Interviewer: The target is small ribosomal subunit protein bS16 from Rickettsia felis: MAVKIRLARGGAKKRPFYRVVVANATAPRDGDFLEKVGTYNPMLASDNSERVVLKKDRIEYWLGTGAKPTERVAKFIEQAGVTLPEKVKKEMEVKAKNRKVRPSKKEAKEA

The starting design is a 77-residue minibinder: HSHEEFLKMIDEILDEIEDILDDLLDIMDYNKDLIDYYEAQGGAAYYEWKRAVERFNAADEAAMAANKLFNAVRKLP

Predicted starting complex, target first:
């Protein structure tokens, strides 16, 4: 069963707030998770140190077990100075290259 | 081979919804930066500020809808 590090929305309507959680990939996004390892508050300015808060040691542990971060969580992890495992970095690079070849506006128009 | 193929289809759809959520959060961050930029203009850019607020809120609403879609898709029998 695949384990992910992903964002779980909390907060109220028009007041988004996210927990960074470790959860099974198929677990409901509003349900149980294995561990809360951070927060992300998109209502805060980009230079506010409380915008993204991570439990770095817990994230390193779960990455070491093979947990896969989503692309945004991986970005937060790197911005916090945590080194992503090389396998995770390569998977992100492949996914990013595939997104660059996704249909453009002209391809969507043709669909 | 039908049940195993069905579960793989579900996994792929859930991954796609995760990608959509990431994109919506990128849109939210982009518009949050615009909101802050226009607020620093002291009100001179009211319509630009208002549009950025509307886009931020719309992306958040879309993200909530994507979360609901995720939860529905994972329940498919």
């Amino acid at each position: 069963m695949a384990v992910k590090i992903r964002l779980a929305r909390g907060g109220a309507k028009k007041r988004p707030f996210y927990r960074v959680v470790v959860a099974n990939a198929t677990a409901p996004r509003d349900g149980d998770f294995l561990e809360k390892v951070g927060t992300y508050n998109p209502m805060l300015a980009s230079d506010n140190s409380e915008r993204v808060v991570l439990k770095k040691d817990r994230i390193e542990y779960w990455l070491g077990t093979g947990a896969k971060p989503t692309e945004r969580v991986a970005k937060f992890i790197e911005q916090a100075g945590v080194t992503l495992p090389e396998k995770v970095k390569k998977e992100m690079e492949v996914k990013a290259k595939n997104r660059k070849v996704r249909p453009s506006k002209k391809e969507a128009k043709e669909a | 081979h039908s049940h195993e193929e069905f579960l793989k289809m579900i996994d792929e759809i859930l991954d796609e919804i995760e990608d959509i959520l990431d994109d919506l959060l990128d849109i939210m961050d982009y518009n949050k930066d615009l909101i802050d930029y226009y607020e620093a203009q002291g009100g001179a850019a009211y319509y630009e500020w208002k549009r950025a607020v509307e886009r931020f809120n719309a992306a958040d609403e879309a993200a909530m809808a994507a979360n609901k879609l995720f939860n529905a898709v994972r329940k498919l029998p």

Where do they meet?

Designer: The binder's helices 1 and 2 lie against a basic surface that includes target K4, R9, R29 and R72, beside a nonpolar patch of target P16, P42 and M43. All structures and binding effects here are computed, not measured. Each variant starts from the running best, and its substitutions are kept only if it improves on that design.

Interviewer: True or false: E61W is predicted to cost the binder some binding.

Designer: False; predicted binding is retained. On helix 2, the glutamate only grazes target K13, while tryptophan rests against it. That extra contact brings no clear benefit.

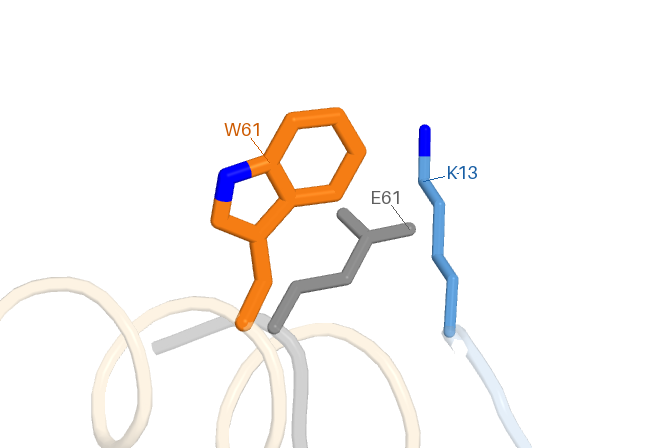
E61W near target K13, with the old side chain gray, the new one orange and the target's residues blue. Only one of the repeated predictions is pictured each time, with dashes for its possible hydrogen bonds; the text counts only contacts that most of the models share.

Interviewer: Up, down or flat: how does D33L with N71V affect predicted binding?

Designer: Down. Binder N71, on helix 2, touches target P28 and hydrogen-bonds to target D30 and the R29 backbone. Valine's side chain cannot make those bonds, which probably matters, since binder position 33 only brushes target S46 either way. Neither substitution is isolated, though.

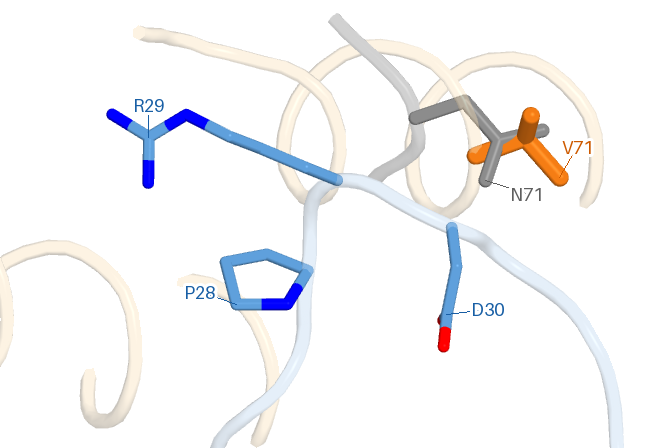
N71V beside target P28, R29 and D30.

Interviewer: Is the variant with F56Y and D60E predicted to bind worse than the running best?

Designer: Yes, far worse. On helix 2, F56 sits against target P16, P42 and M43, while D60 forms a salt bridge with target R9. The variant cannot be placed reliably. The added hydroxyl or the longer acid may spoil a close fit.

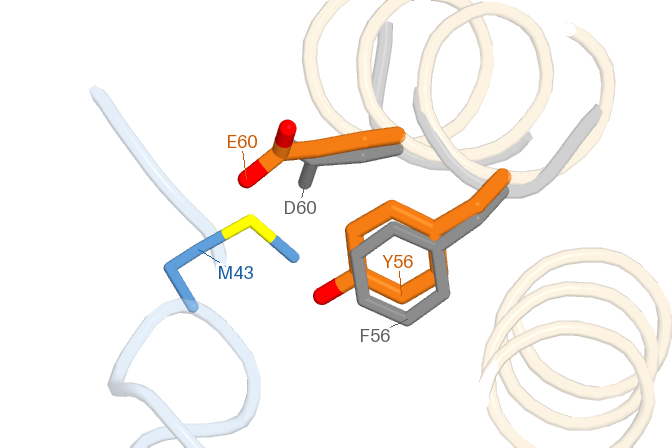
F56Y and D60E near target M43, with the old binder laid onto the new pose.

Interviewer: Does E18Y retain, exceed or fall short of the running best's predicted binding?

Designer: It falls far short. Binder E18, on helix 1, pairs with target R29. Tyrosine touches target R6, R29 and T70 and hydrogen-bonds to R6 and the A25 backbone, but these contacts apparently cannot replace a negative charge among arginines.

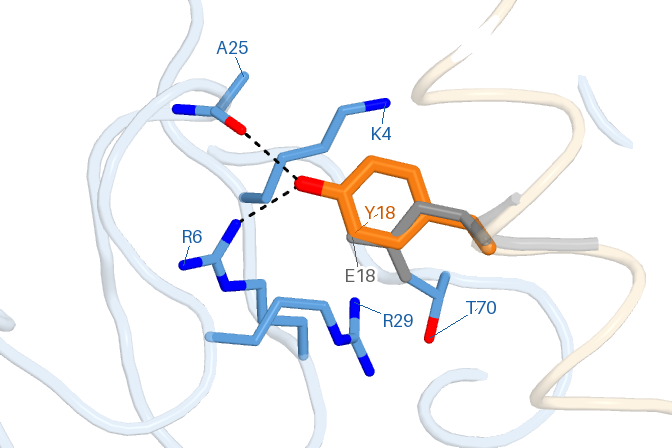
E18Y among target K4, R6, A25, R29 and T70.

Interviewer: Would F70Y with N71K be a predicted gain or loss?

Designer: A loss. Binder F70 leans on target R29, whereas tyrosine only skims target K4 and R6. Lysine makes a salt bridge with target D30 but gives up the asparagine's bond to the R29 backbone. Either change could loosen the hold around that arginine.

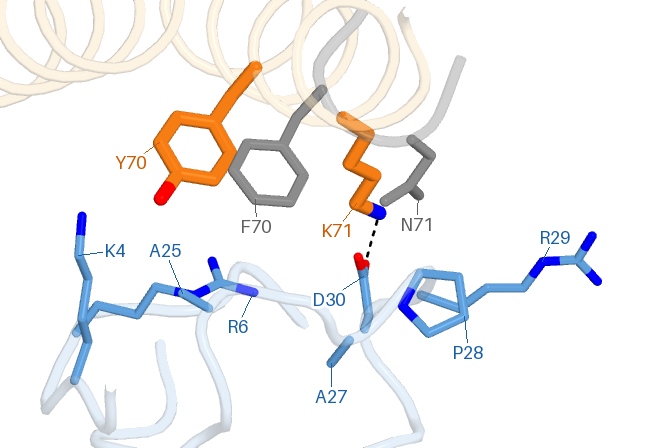
F70Y and N71K near target K4, R6, P28, R29 and D30.

Interviewer: Claim: D19R with M64W gives a better predicted binder. Agree or disagree?

Designer: Disagree; it is expected to bind worse. Tryptophan on helix 2 keeps the methionine's contact with target R9 and adds A12 and K13. On helix 1, arginine loses the salt bridge to target K95 and puts positive charge near target R99, which plausibly outweighs the added packing.

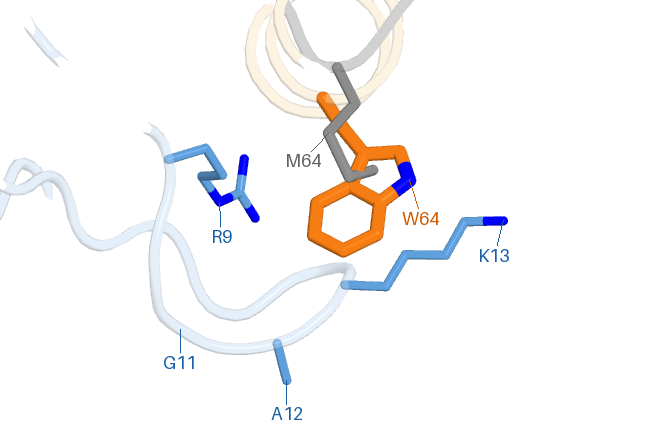
M64W beside target R9, G11, A12 and K13.

Interviewer: True or false: E18D with A63Y would cost some predicted binding.

Designer: False; it stays about level. The shorter acid still pairs with target R29 and also engages K4. On helix 2, alanine hardly reaches target Y18, while tyrosine contacts target R9 and Y18 and hydrogen-bonds to R29. The contacts don't explain why no gain follows.

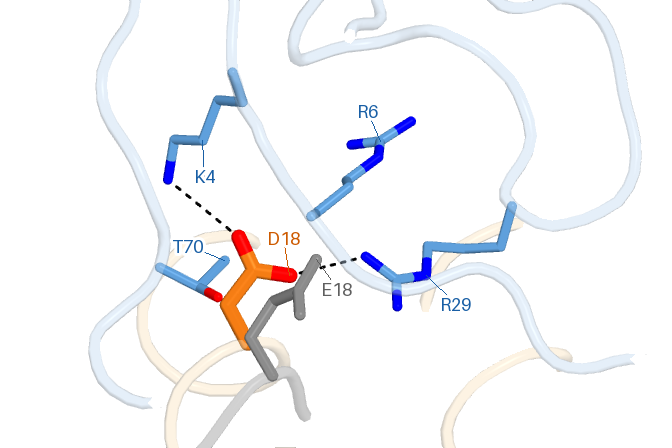
E18D among target K4, R6, R29 and T70.

Interviewer: Does modelled binding go up, down or stay flat with D26N and N57F?

Designer: Up, so this becomes the running best. On helix 1, position 26 trades a salt bridge with target R72 for a hydrogen bond. On helix 2, phenylalanine lies against target K14, which asparagine scarcely reaches. Covering the lysine's hydrocarbon stem may help, but the substitutions arrive together.

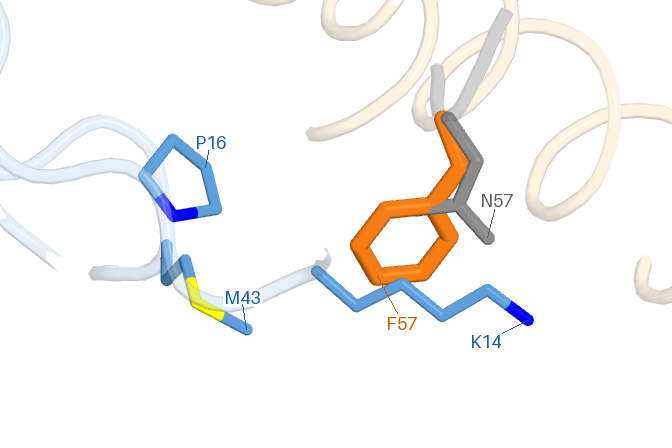
N57F near target K14, P16 and M43.

Interviewer: Is L14Y with E18W predicted to be worse than that new running best?

Designer: Yes, by a large margin. Tyrosine on helix 1 reaches target R29, but tryptophan abandons the salt bridge to that arginine for target L7 and Y18, and the binder shifts. As with E18Y, losing the acid is a likely cause.

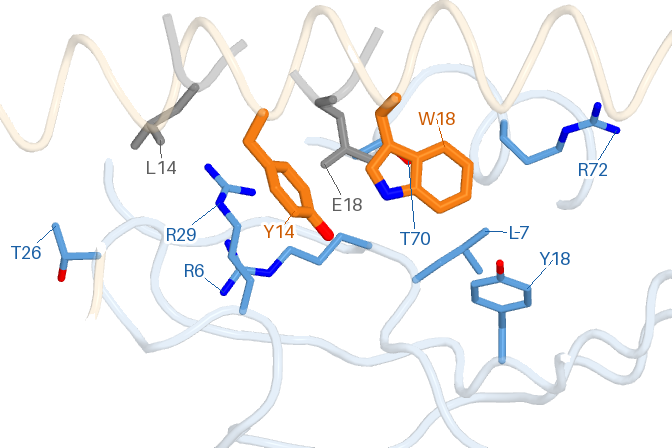
L14Y and E18W near target L7, Y18, T26, R29 and T70.

Interviewer: Does L21Q retain, exceed or fall short of the running best in the predictions?

Designer: It falls short. This helix 1 leucine lightly touches target R29. Glutamine hydrogen-bonds to it, but binder D22 loses its bond to the target E71 backbone. Perhaps a polar group here costs more to strip of water than its bond repays.

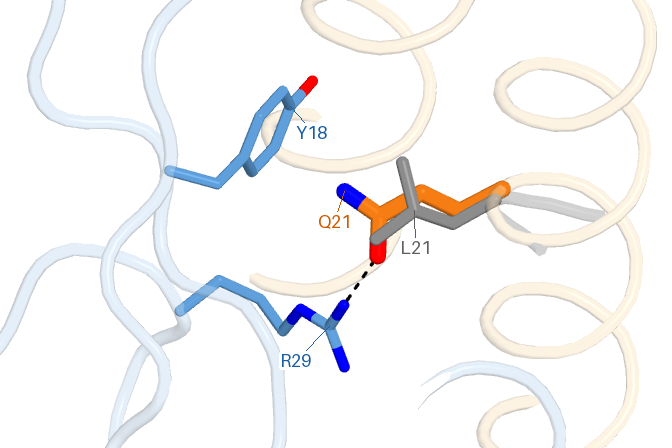
L21Q beside target Y18 and R29.

Interviewer: Would R74N be a gain or a loss for computed binding?

Designer: Neither. Near the end of helix 2, asparagine keeps the arginine's hydrogen bond to the target T26 backbone while losing contact with A27 and P28. That packing seems dispensable here.

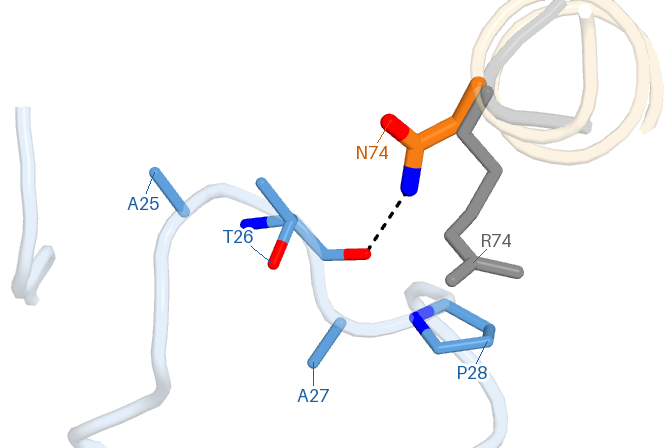
R74N beside target A25, T26, A27 and P28.

Interviewer: Claim: F57W improves predicted binding. Agree or disagree?

Designer: Disagree; the prediction is worse. Tryptophan keeps target K14 and spreads onto P16 and M43, while binder F56 loses its contact with target P16. The bigger ring may crowd its neighbour.

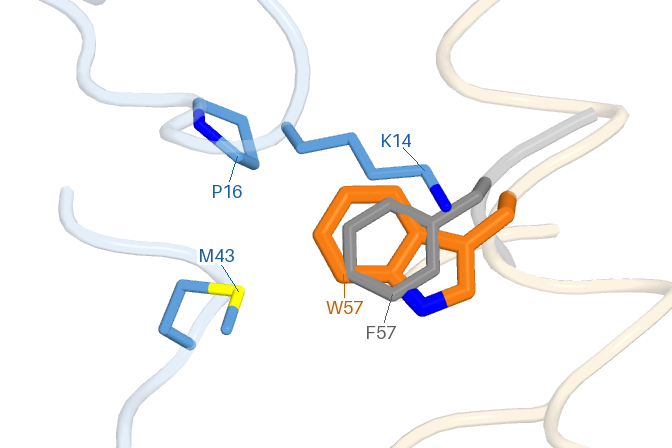
F57W near target K14, P16 and M43.

Interviewer: True or false: N26D with N67T is expected to weaken binding.

Designer: False; predicted binding holds. Aspartate restores the salt bridge to target R72, while threonine on helix 2 loses the asparagine's hydrogen bond to target R29. The effects might cancel, or both might be small.

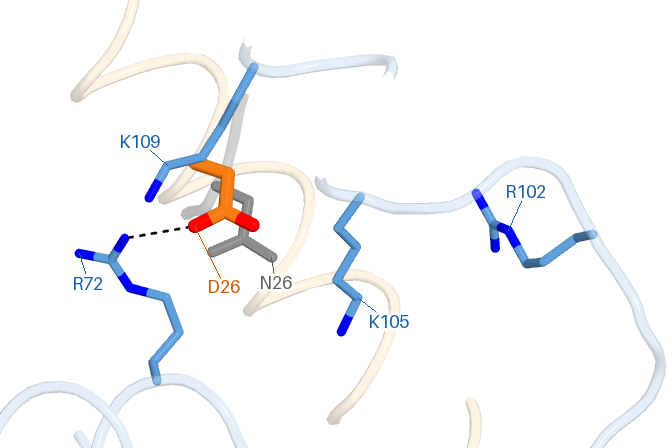
N26D with target R72, R102, K105 and K109.

Interviewer: Up, down or flat: what is predicted for N26D with N67E?

Designer: Flat. Aspartate pairs with target R72, K75 and R102. Glutamate pairs with target R29 and hydrogen-bonds to the R9 backbone. Binder D23 loses its salt bridge to target R99, which may offset those additions.

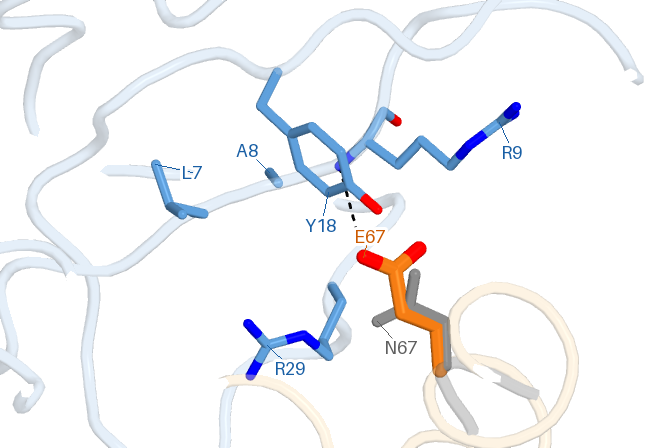
N67E among target L7, A8, R9, Y18 and R29.

Interviewer: Is D33L with R74Y modelled as worse than the running best?

Designer: Yes, much worse. Leucine finds no lasting contact. Tyrosine touches target P28 but loses the bond to the T26 backbone, and the binder shifts. Since R74N keeps that bond and is tolerated, it may matter, although D33L also appears in an earlier losing variant and could contribute.

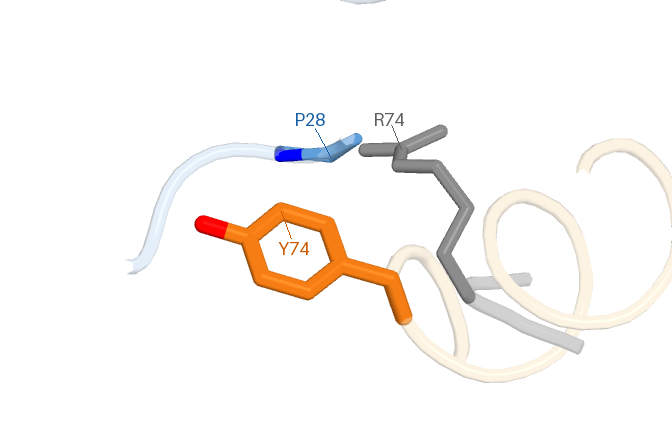
R74Y near target P28, with the old binder laid onto the new pose.

Interviewer: Does M28Y with K32V retain, exceed or fall short of the running best's computed binding?

Designer: It falls far short. On helix 1, M28 nestles against target P16 and P42, while K32 touches target M43 and L44 and hydrogen-bonds to the M43 backbone. No dependable arrangement emerges for the variant, so crowding by tyrosine and lost reach with valine are only possibilities.

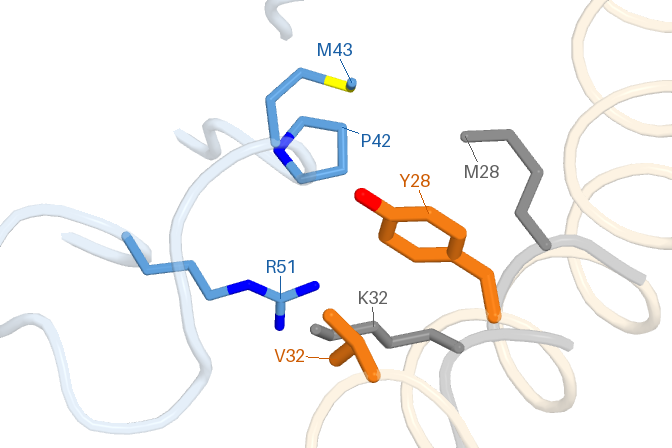
M28Y and K32V near target P42, M43 and R51, with the old binder laid onto the new pose.

Interviewer: Would N67D be a predicted gain or loss?

Designer: A gain, and it joins the running best. Aspartate stays against target R29 and turns the hydrogen bond into a salt bridge. Adding charge with little change of shape probably suits this spot. Glutamate also makes that bridge without a gain, but it is longer and comes paired with N26D.

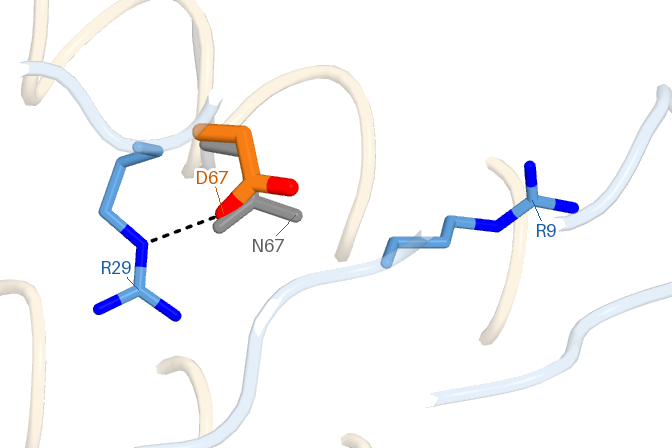
N67D beside target R9 and R29.

Interviewer: Claim: F6Y with L21I beats the running best in predicted binding. Agree or disagree?

Designer: Agree, slightly, and both are kept. On helix 1, position 6 has no persistent target contact with either ring, and isoleucine, like leucine, just grazes target R29. The contacts leave this small gain unexplained.

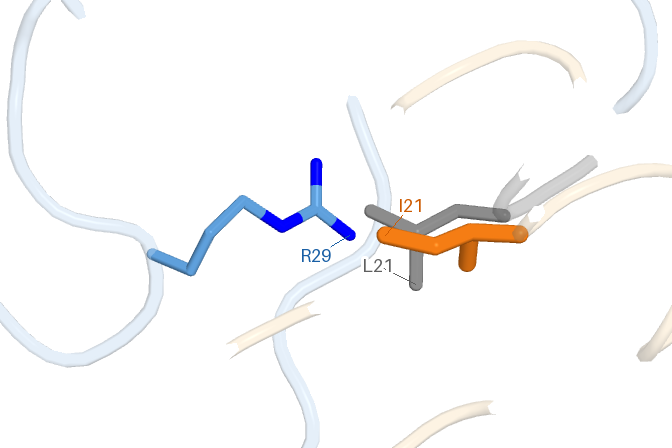
L21I beside target R29.

Interviewer: Which design is best overall?

Designer: The one carrying F6Y, L21I, D26N, N57F and N67D: HSHEEYLKMIDEILDEIEDIIDDLLNIMDYNKDLIDYYEAQGGAAYYEWKRAVERFFAADEAAMAADKLFNAVRKLP

It is predicted to bind far better than the start, and its interface is modelled with confidence.

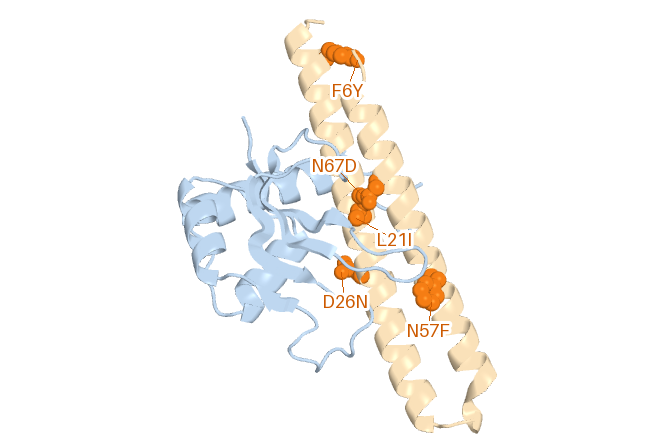
The whole final complex, with the target pale blue, the binder pale orange and side chains that differ from the start as orange spheres.

Interviewer: What does this target want from a binder?

Designer: The predictions favor acids facing its basic surface. On helix 1, binder D15 and E18 meet target K4, with E18 also engaging R6 and R29. Binder D19 and D23 pair with target K95 and R99, and binder D29 with target R51 and R72. On helix 2, D60 meets target R9 and D67 meets target R29. Not every position needs charge: binder N26 hydrogen-bonds to target R72.

They also favor fitted nonpolar side chains: binder M28 and F56 on the target's proline patch, F57 on target K14, and F70 on target R29, with isoleucine or leucine at binder position 21. Binder D22, K32, N71 and R74 supply hydrogen bonds to the target backbone, and asparagine also serves at 74.

They disfavor aromatics at binder position 18, glutamine at 21 and tryptophan at 57. Paired substitutions warn, less specifically, against reversing the charge at 19, placing leucine at 33 or tyrosine at 74, and disturbing 28, 32, 56, 60, 70 or 71. Added contacts often bring no predicted gain, especially when they displace a salt bridge or a neighbour's packing.